# Reshaping an antibody against Aq_178

Our target is the universal stress protein Aq_178 from Aquifex aeolicus: MKVLLVLTDAYSDCEKAITYAVNFSEKLGAELDILAVLEDVYNLERANVTFGLPFPPEIKEESKKRIERRLREVWEKLTGSTEIPGVEYRIGPLSEEVKKFVEGKGYELVVWACYPSAYLCKVIDGLNLASLIVK

We start from this antibody Fv, with VH and VL each numbered sequentially: VH: QVQLVQSGAEVKKPGASVKVSCKASGYTFASHWLHWVRQAPGQGLEWMGYIIALLEFTKYNEKFKGKATMTSDTSASTAYMELSSLRSDDTAVYYCARDLNYNTLLGYWGQGTTVTVSS VL: DIVMTQSPSTLSASVGDRVTITCKASQSISNKLAWYQQKPGKAPKLLISDASTLQSGVPSRFSGSGSGTEFTLTISSLQPDDFATYFCQQLVSWVVTFGQGTKLEIK

Predicted structure:
């Protein structure tokens, strides 16, 4: 059984979602994978290219560091370890990147961080997978 | 219409700190580059850095690392610049300025905040 | 960092004169240069982008030219309102640099 936790670079209080994903996966004996989609970086990068100045490359790395720091803090609180699973990163629209990522990998459940409900409904409808929205 | 309104003039003693504010209106605050530029009396323009509130990202001119701290409060559409360990050569007008179209072209400027450091 | 060097530092001219201010970049910046006008006690105002594109509301007596490393700002017929300091800025790097400024004095 495989569970996917989806994080984003938007501001979110991800602690509840991370906690639920870890606890649920342990109780089911499931493999937990983590995907972080940098949608806000993607949107700003596209706007910047439109006006002809290269997007500062350090912004992507700082966004990844911020996500991993937040994940590691919650992970240590829950498990007593700072060793987190590998985080896969994608830069792009949330729906497209998650759909591509899950294809052929056998996920049974996707756990979503706090996102606006209307947006997530469109993303979830496109996946044909069970989803858990943690608020 | 884009507006940037800065806090009032400050007079400080050497060794003190100061926090200048820049309140933004007329646009989506979090998504634009907000720059800080200083101008010492009779001198040219000197870029200090920028902040992108949406990404919690700051970039400083190396000259001002350790001197300036840029922060923001997105709920108040306000950016802040704090200067620490003030010296007389920190006397200047400090401007906030916003990118025109997500670039370094500074299309919108605050009115400036005069900081005077004297003993 | 890309160093921007302006000349002259101070320019005195009469109403009606044609004036030219020069800006040189330490490396090629294509046409990616901006000009700003700053009047005493005021914030800078953007005049020209991409070397030659006038911003809305800027009088047509202002023009910009140049490419690569050398750029000029020209005022074809100087008016009393043009008394100001002028700054150039490169637009190719996120480490922002300005020229040192040219003070235009009207006699």
């Amino acid at each position: 059984m495989k569970v996917l936790l989806v994080l984003t670079d938007a501001y979110s209080d991800c602690e509840k979602a991370i906690t639920y994903a870890v606890n649920f996966s342990e109780k089911l004996g499931a493999e937990l994978d983590i995907l972080a989609v940098l949608e806000d970086v993607y949107n700003l990068e596209r706007a910047n290219v439109t006006f002809g100045l290269p997007f500062p490359p350090e912004i992507k790395e700082e966004s990844k560091k911020r996500i991993e720091r937040r994940l590691r803090e919650v992970w240590e609180k829950l498990t007593g370890s700072t060793e987190i699973p590998g985080v896969e990163y994608r830069i792009g629209p949330l729906s497209e990147e998650v759909k591509k990522f899950v294809e052929g990998k056998g996920y049974e459940l996707v756990v979503w961080a706090c996102y606006p409900s209307a947006y997530l409904c469109k993303v979830i409808d496109g996946l044909n997978l069970a989803s858990l929205i943690v608020k | 219409q884009v507006q940037l309104v800065q806090s009032g003039a400050e007079v400080k003693k050497p060794g003190a700190s100061v926090k200048v504010s820049c309140k933004a209106s007329g646009y989506t605050f979090a998504s634009h580059w907000l720059h800080w530029v200083r101008q010492a009396p009779g001198q040219g323009l000197e870029w200090m850095g920028y902040i992108i509130a949406l990404l919690e990202f700051t970039k400083y001119n190396e000259k001002f690392k350790g001197k300036a701290t840029m922060t923001s409060d997105t709920s108040a559409s306000t950016a802040y610049m704090e200067l620490s360990s003030l010296r007389s050569d920190d006397t200047a007008v400090y401007y906030c300025a916003r990118d025109l179209n997500y670039n370094t072209l500074l299309g919108y400027w605050g009115q400036g905040t005069t900081v005077t450091v004297s003993s | 960092d890309i160093v921007m060097t302006q000349s002259p530092s101070t320019l005195s001219a009469s109403v009606g004169d044609r004036v030219t201010i020069t800006c040189k970049a330490s490396q090629s910046i294509s046409n990616k240069l901006a000009w700003y006008q700053q009047k005493p006690g005021k914030a800078p105002k953007l005049l020209i982008s991409d070397a030659s594109t006038l911003q809305s509301g800027v009088p047509s007596r202002f023009s910009g030219s140049g490419s690569g490393t050398e750029f000029t700002l020209t005022i074809s017929s100087l008016q009393p309102d043009d008394f100001a300091t002028y700054f150039c800025q490169q637009l190719v790097s996120w480490v922002v640099t300005f020229g040192q400024g040219t003070k235009l004095e009207i006699k």

Every structure here comes from a model, and every effect on binding is computed from it rather than measured.

## VH Trp33 and the rest of the aromatic patch

Our first step puts tyrosine in place of VH Trp33, which rests against the target's Phe55. Predicted affinity stands level with that of the parent, meaning our best design so far, so we keep tryptophan. The tyrosine meets target Leu44 and hydrogen-bonds to target Asn48, while VH Leu55 lets go of Leu44, apparently an even trade. From here on, any residue without a VH or VL label is the target's.

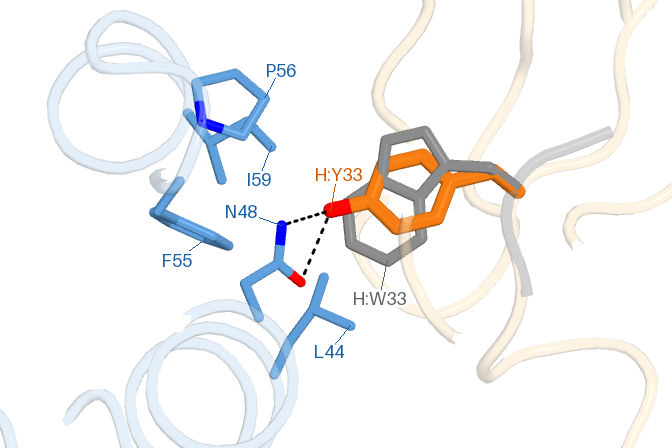
Tyrosine (orange) in place of VH Trp33 (gray), with target residues in blue, including Leu44, Asn48 and Phe55. Here and below, any dashes link polar atoms that lie close in one sampled model; a bond that most other predictions lack is treated as absent in the text.

Next come two swaps: aspartate in place of VH Glu56, which touches Arg66 and forms a salt bridge with Arg70, and valine in place of VL Trp94, which lies against Leu53 and Pro56 and hydrogen-bonds to the Pro54 backbone. The predicted hold is far looser, and the parent stays. No reliable pose emerges, so we can only suspect that the shorter side chains fail to reach their partners.

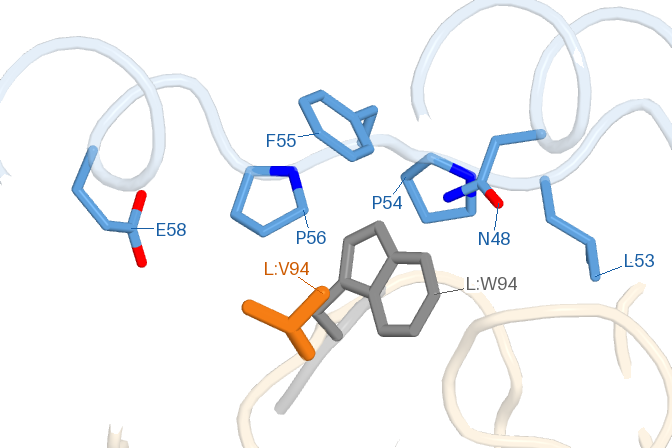
Valine in place of VL Trp94, with target Leu53, Pro54 and Pro56.

## The VH loops, from Leu44 to Glu62

Now we try leucine in place of VH Ile52, which grazes Leu44 and Ile59, and isoleucine in place of VH Thr104, which just reaches Leu53. This variant is a stronger predicted binder and becomes the parent. VH Leu52 still only grazes its neighbors and VH Leu55 leaves Asp40, but VH Ile104 settles against Leu53. That hydrophobic contact may be the reason, though neither swap is tested alone.

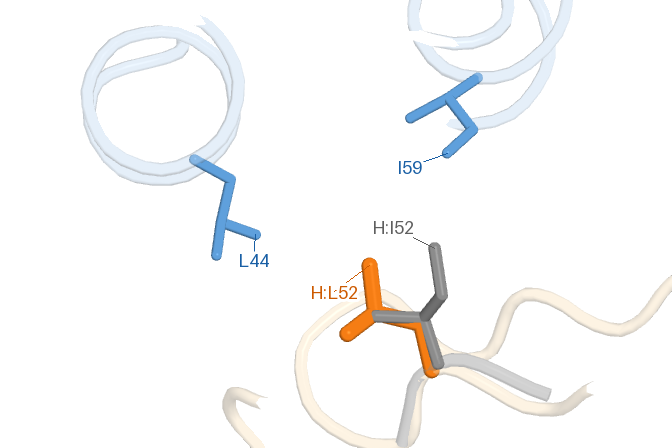
Leucine in place of VH Ile52, with target Leu44 and Ile59.

We return to tyrosine in place of VH Trp33, which in this parent touches Phe55, Pro56 and Ile59, and add histidine in place of VH Tyr102, which rests on Leu44 and Ala47. Compared with the parent, the pair shows a gain in predicted affinity, and we carry both forward. VH Tyr33 keeps Ile59, while VH His102 retains the old packing and adds a hydrogen bond from its backbone to Asn48. Elsewhere, VH Leu54 bonds backbone to backbone with Tyr11, and VH Leu105 reaches Phe51. Perhaps the smaller rings let the loops seat more closely.

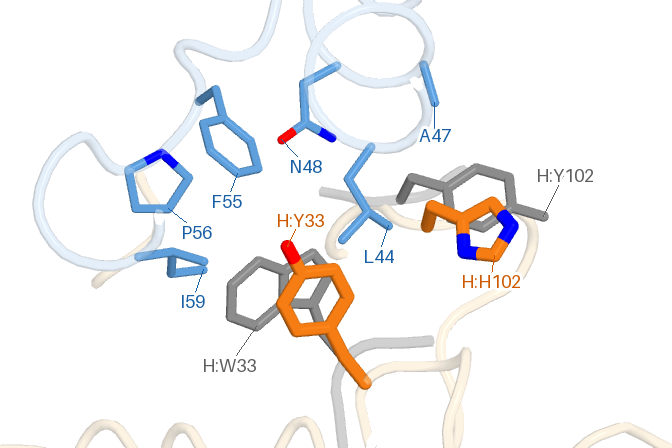
Histidine in place of VH Tyr102 and tyrosine in place of VH Trp33, with target Leu44, Ala47, Asn48 and Ile59.

What about arginine in place of VH Asn101, which brushes Ala47, together with methionine in place of VH Asn103, which sits on Phe51? Computed affinity stands far below the parent's, so we keep neither. Both new side chains touch Phe51, and methionine adds Leu53, but VH His102 loses Leu44 and Asn48, and VH Tyr33 loses Ile59. The added bulk may unseat those neighbors.

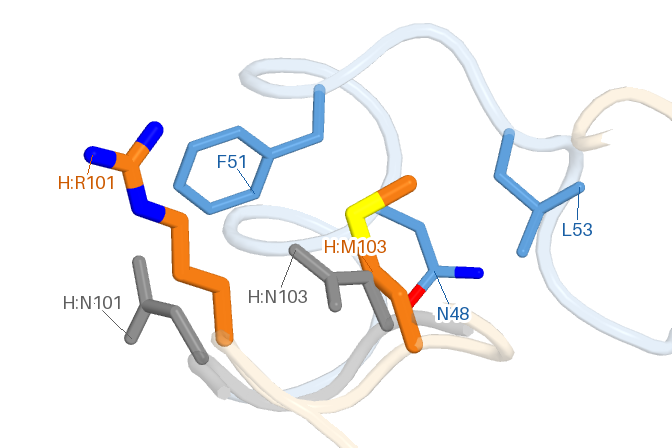
Arginine in place of VH Asn101 and methionine in place of VH Asn103, with target Asn48, Phe51 and Leu53.

Then we put tryptophan in place of VH Leu52, still skimming Leu44 and Ile59, and serine in place of VH Phe57, which lies across Glu58, Ile59 and Glu62. The modelled hold is much looser, and we drop the pair. Without a dependable pose, crowding by tryptophan and the loss of a ring against the helix are both only guesses.

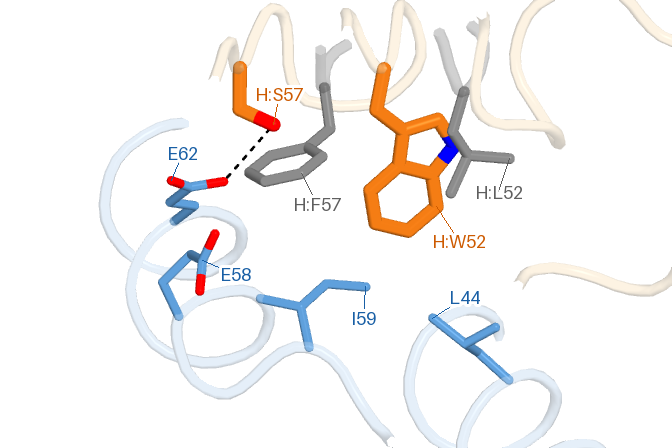
Tryptophan in place of VH Leu52 and serine in place of VH Phe57, with target Leu44, Glu58, Ile59 and Glu62.

## VL and the stretch around Phe51

Consider valine in place of VH Ile104, which contacts Leu53, and leucine in place of VL Asp50, which scarcely reaches Phe51. The variant is predicted to bind about equally well, so the parent stays. VH Val104 gives up Leu53 and only brushes Asn48, while VL Leu50 picks Leu53 up. Amid several shifting contacts, one chain seems to compensate for the other.

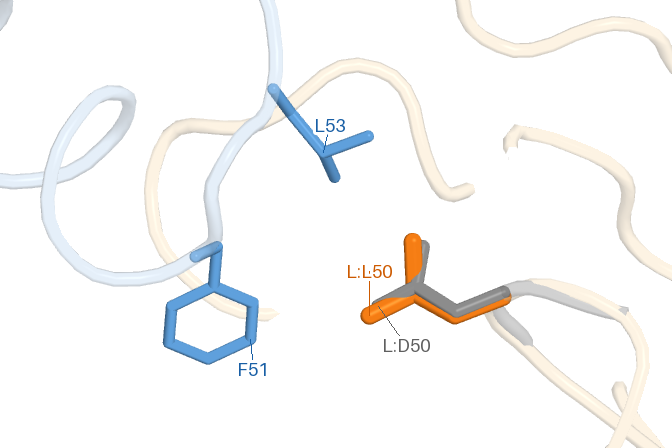
Leucine in place of VL Asp50, with target Phe51 and Leu53 and the parent overlaid on the new pose.

Now take serine in place of VL Asn31, which has no lasting contact with the target. Compared with the parent, this binder shows a slight gain in predicted affinity, and we adopt it. Serine makes no lasting contact either, but VH Ala30 and VH Leu54 now lean on Tyr11, and VL Lys32 on Phe51. Any benefit is presumably indirect.

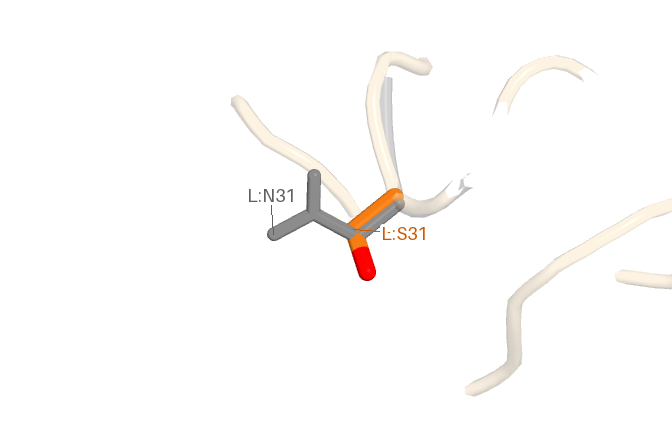
Serine in place of VL Asn31, with no target residue near enough to draw.

This step puts glutamine in place of both VH Leu55 and VL Trp94. The leucine touches Asp9 and bonds through its backbone to Arg66, and the tryptophan holds Leu53, Pro54 and Pro56. Expected affinity stands far below the parent's, and we discard both swaps. The pose changes, with VH Gln55 hydrogen-bonding to Glu58, and VL Gln94 touching Leu53 and bonding to the backbones of Phe51 and Gly52. These polar contacts probably cannot repay the lost hydrophobic surface.

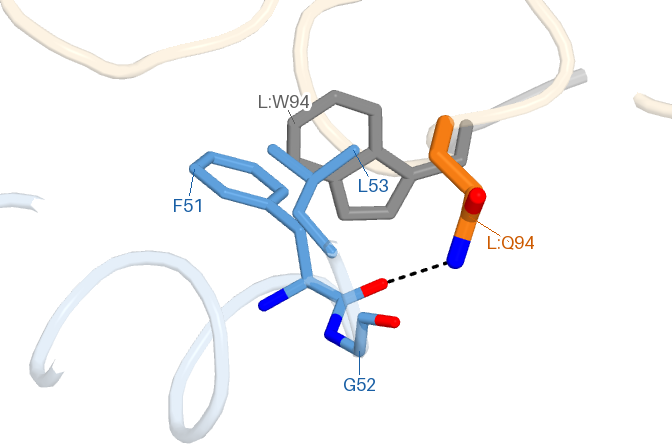
Glutamine in place of VL Trp94, with target Phe51, Gly52 and Leu53 and the parent overlaid on the new pose.

Nearby, we try arginine in place of VL Val92, which lightly touches Leu53 and Pro54. The predicted hold is neither appreciably tighter nor looser, so valine stays. Arginine bonds to the Gly52 backbone and lies against Pro54, but the cost of ordering a long, charged side chain may cancel the benefit.

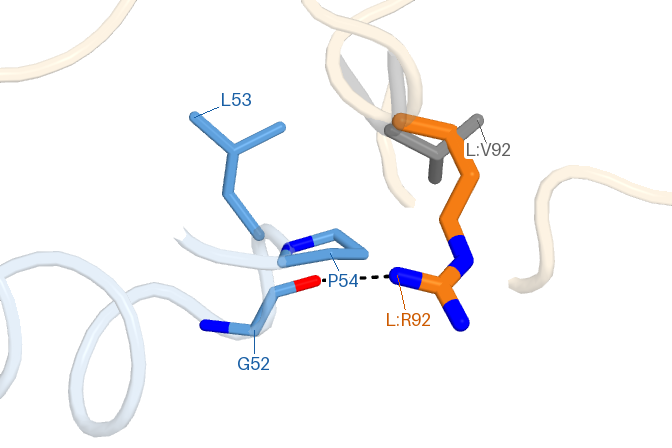
Arginine in place of VL Val92, with target Gly52, Leu53 and Pro54.

## The Tyr11 and Phe51 sides together

Back on VH, we put methionine in place of Leu54, which touches the target's Tyr11 and Asp40 and shares a backbone hydrogen bond with Tyr11. This is about as effective a binder in the prediction, and leucine stays. Methionine preserves the bond and the Asp40 contact but trades Tyr11 packing for Leu44, seemingly a fair exchange.

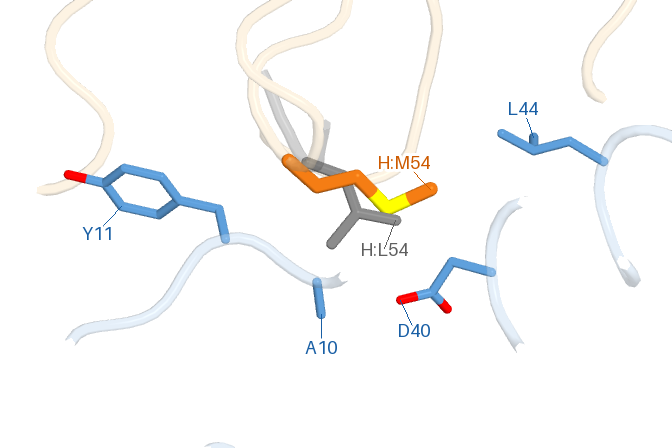
Methionine in place of VH Leu54, with target Tyr11, Asp40 and Leu44.

Next is arginine in place of that same VH Leu54, with leucine in place of VL Lys32, which leans on Phe51 and bonds to its backbone. Against the parent, we see a large loss of predicted affinity and keep neither. VH Arg54 touches Asp40 and Leu44 but loses Tyr11, VL Leu32 meets only Gly52, and the salt bridge to Arg70 disappears. Losing hydrogen bonds on both sides is a plausible cause.

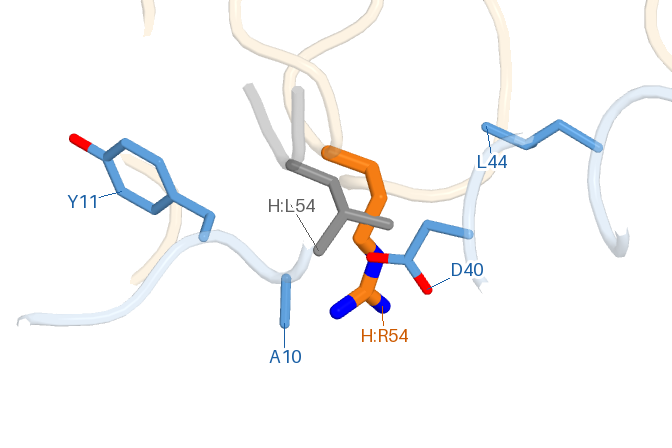
Arginine in place of VH Leu54, with target Tyr11, Asp40 and Leu44.

Suppose we put isoleucine in place of VL Lys32, Phe51's partner, and phenylalanine in place of VL Trp94, on Leu53, Pro54 and Pro56. Modelled affinity stands far below that of the parent, which we retain. Isoleucine only skims Gly52 through Pro54, while phenylalanine lies along Pro54 through Pro57. Neither side chain can donate a hydrogen bond to the target's backbone, which may explain the result.

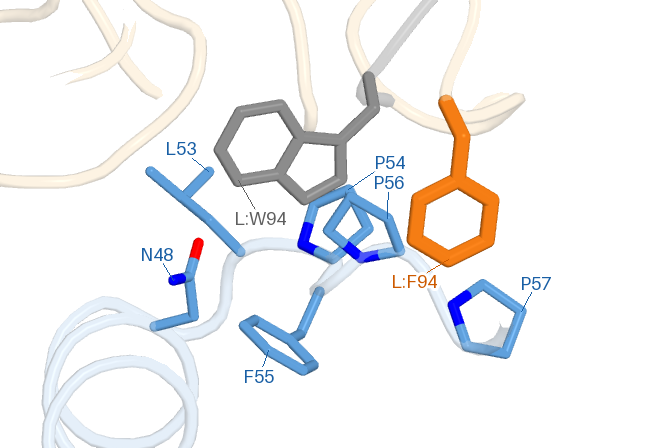
Phenylalanine in place of VL Trp94, with target Leu53 through Pro57.

Now we try tryptophan in place of VH Glu56, which touches Tyr11 and Arg66 and pairs with Arg70, and methionine in place of VL Leu91, which rests on Phe51. The computed hold is looser, so the parent stays. Tryptophan keeps the packing and bonds to the Tyr11 backbone but cannot form the salt bridge, and methionine merely brushes Leu53. Hydrogen bonds to Arg66 and Asn48 also vanish, and together these losses likely outweigh the gains.

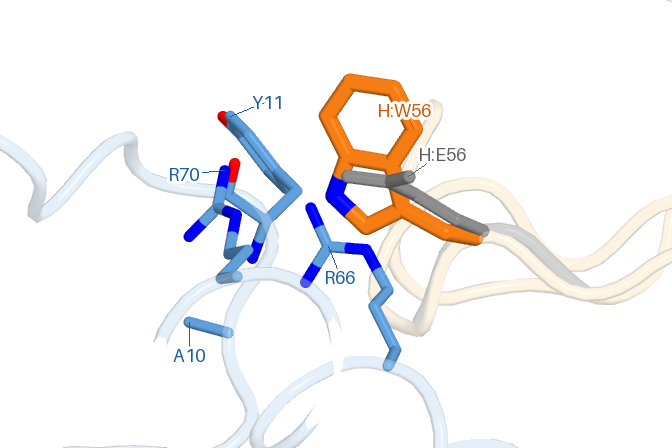
Tryptophan in place of VH Glu56, with target Tyr11, Arg66 and Arg70.

Then comes phenylalanine in place of VH Tyr33, which touches Ile59, with methionine in place of VH Asn103, on Phe51. This variant is a far weaker predicted binder, and we set it aside. Both positions keep their partners, yet VH His102 loses its bond to Asn48 and packing on Tyr11 thins. That bond also disappears in the other variant with VH Met103, which makes methionine a suspect, though it is never tested alone.

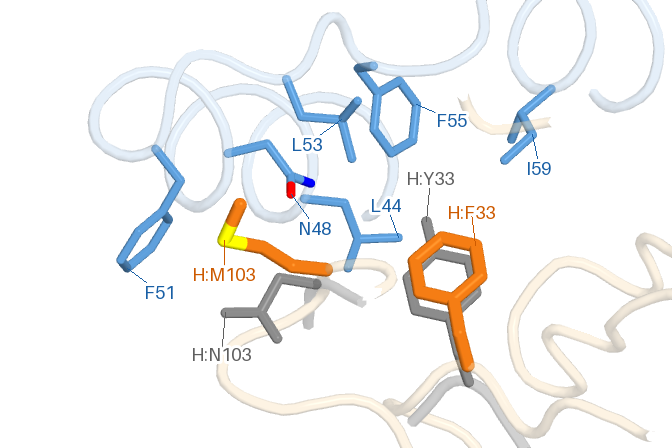
Phenylalanine in place of VH Tyr33 and methionine in place of VH Asn103, with target Asn48, Phe51 and Ile59.

## The whole interface

Our best design carries VH Tyr33, Leu52, His102 and Ile104, plus VL Ser31, and is predicted to bind far more strongly than the start: VH: QVQLVQSGAEVKKPGASVKVSCKASGYTFASHYLHWVRQAPGQGLEWMGYILALLEFTKYNEKFKGKATMTSDTSASTAYMELSSLRSDDTAVYYCARDLNHNILLGYWGQGTTVTVSS VL: DIVMTQSPSTLSASVGDRVTITCKASQSISSKLAWYQQKPGKAPKLLISDASTLQSGVPSRFSGSGSGTEFTLTISSLQPDDFATYFCQQLVSWVVTFGQGTKLEIK

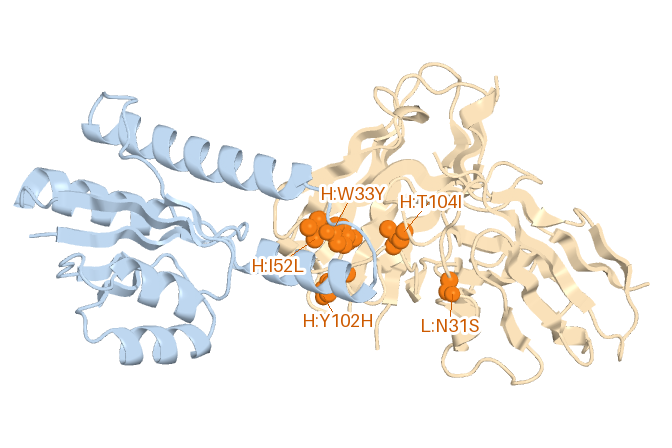
The final complex, with the target pale blue, the binder pale orange and side chains that differ from the start as orange spheres.

So what does this target want? Around Phe51 through Pro56, the predictions favor hydrophobic cover from VH Ile104, VH Leu105 and VL Leu91, along with side chains that both pack and donate hydrogen bonds, VL Lys32 and VL Trp94. Along the helices, they favor rings at VH 33 and VH 57, glutamate at VH 56 facing Arg70, and a compact histidine at VH 102 with its backbone bonded to Asn48. Beside Tyr11, leucine and methionine serve about equally at VH 54.

They disfavor variants that shrink VL Trp94 or VH Phe57, make VL 32 purely hydrophobic, put polar side chains at VH 54 or VH 55, or enlarge VH Asn101 and VH Asn103. Those warnings all come from paired swaps, so individual blame is uncertain. Overall, the predictions favor modest swaps that add packing while leaving the backbone hydrogen bonds in place.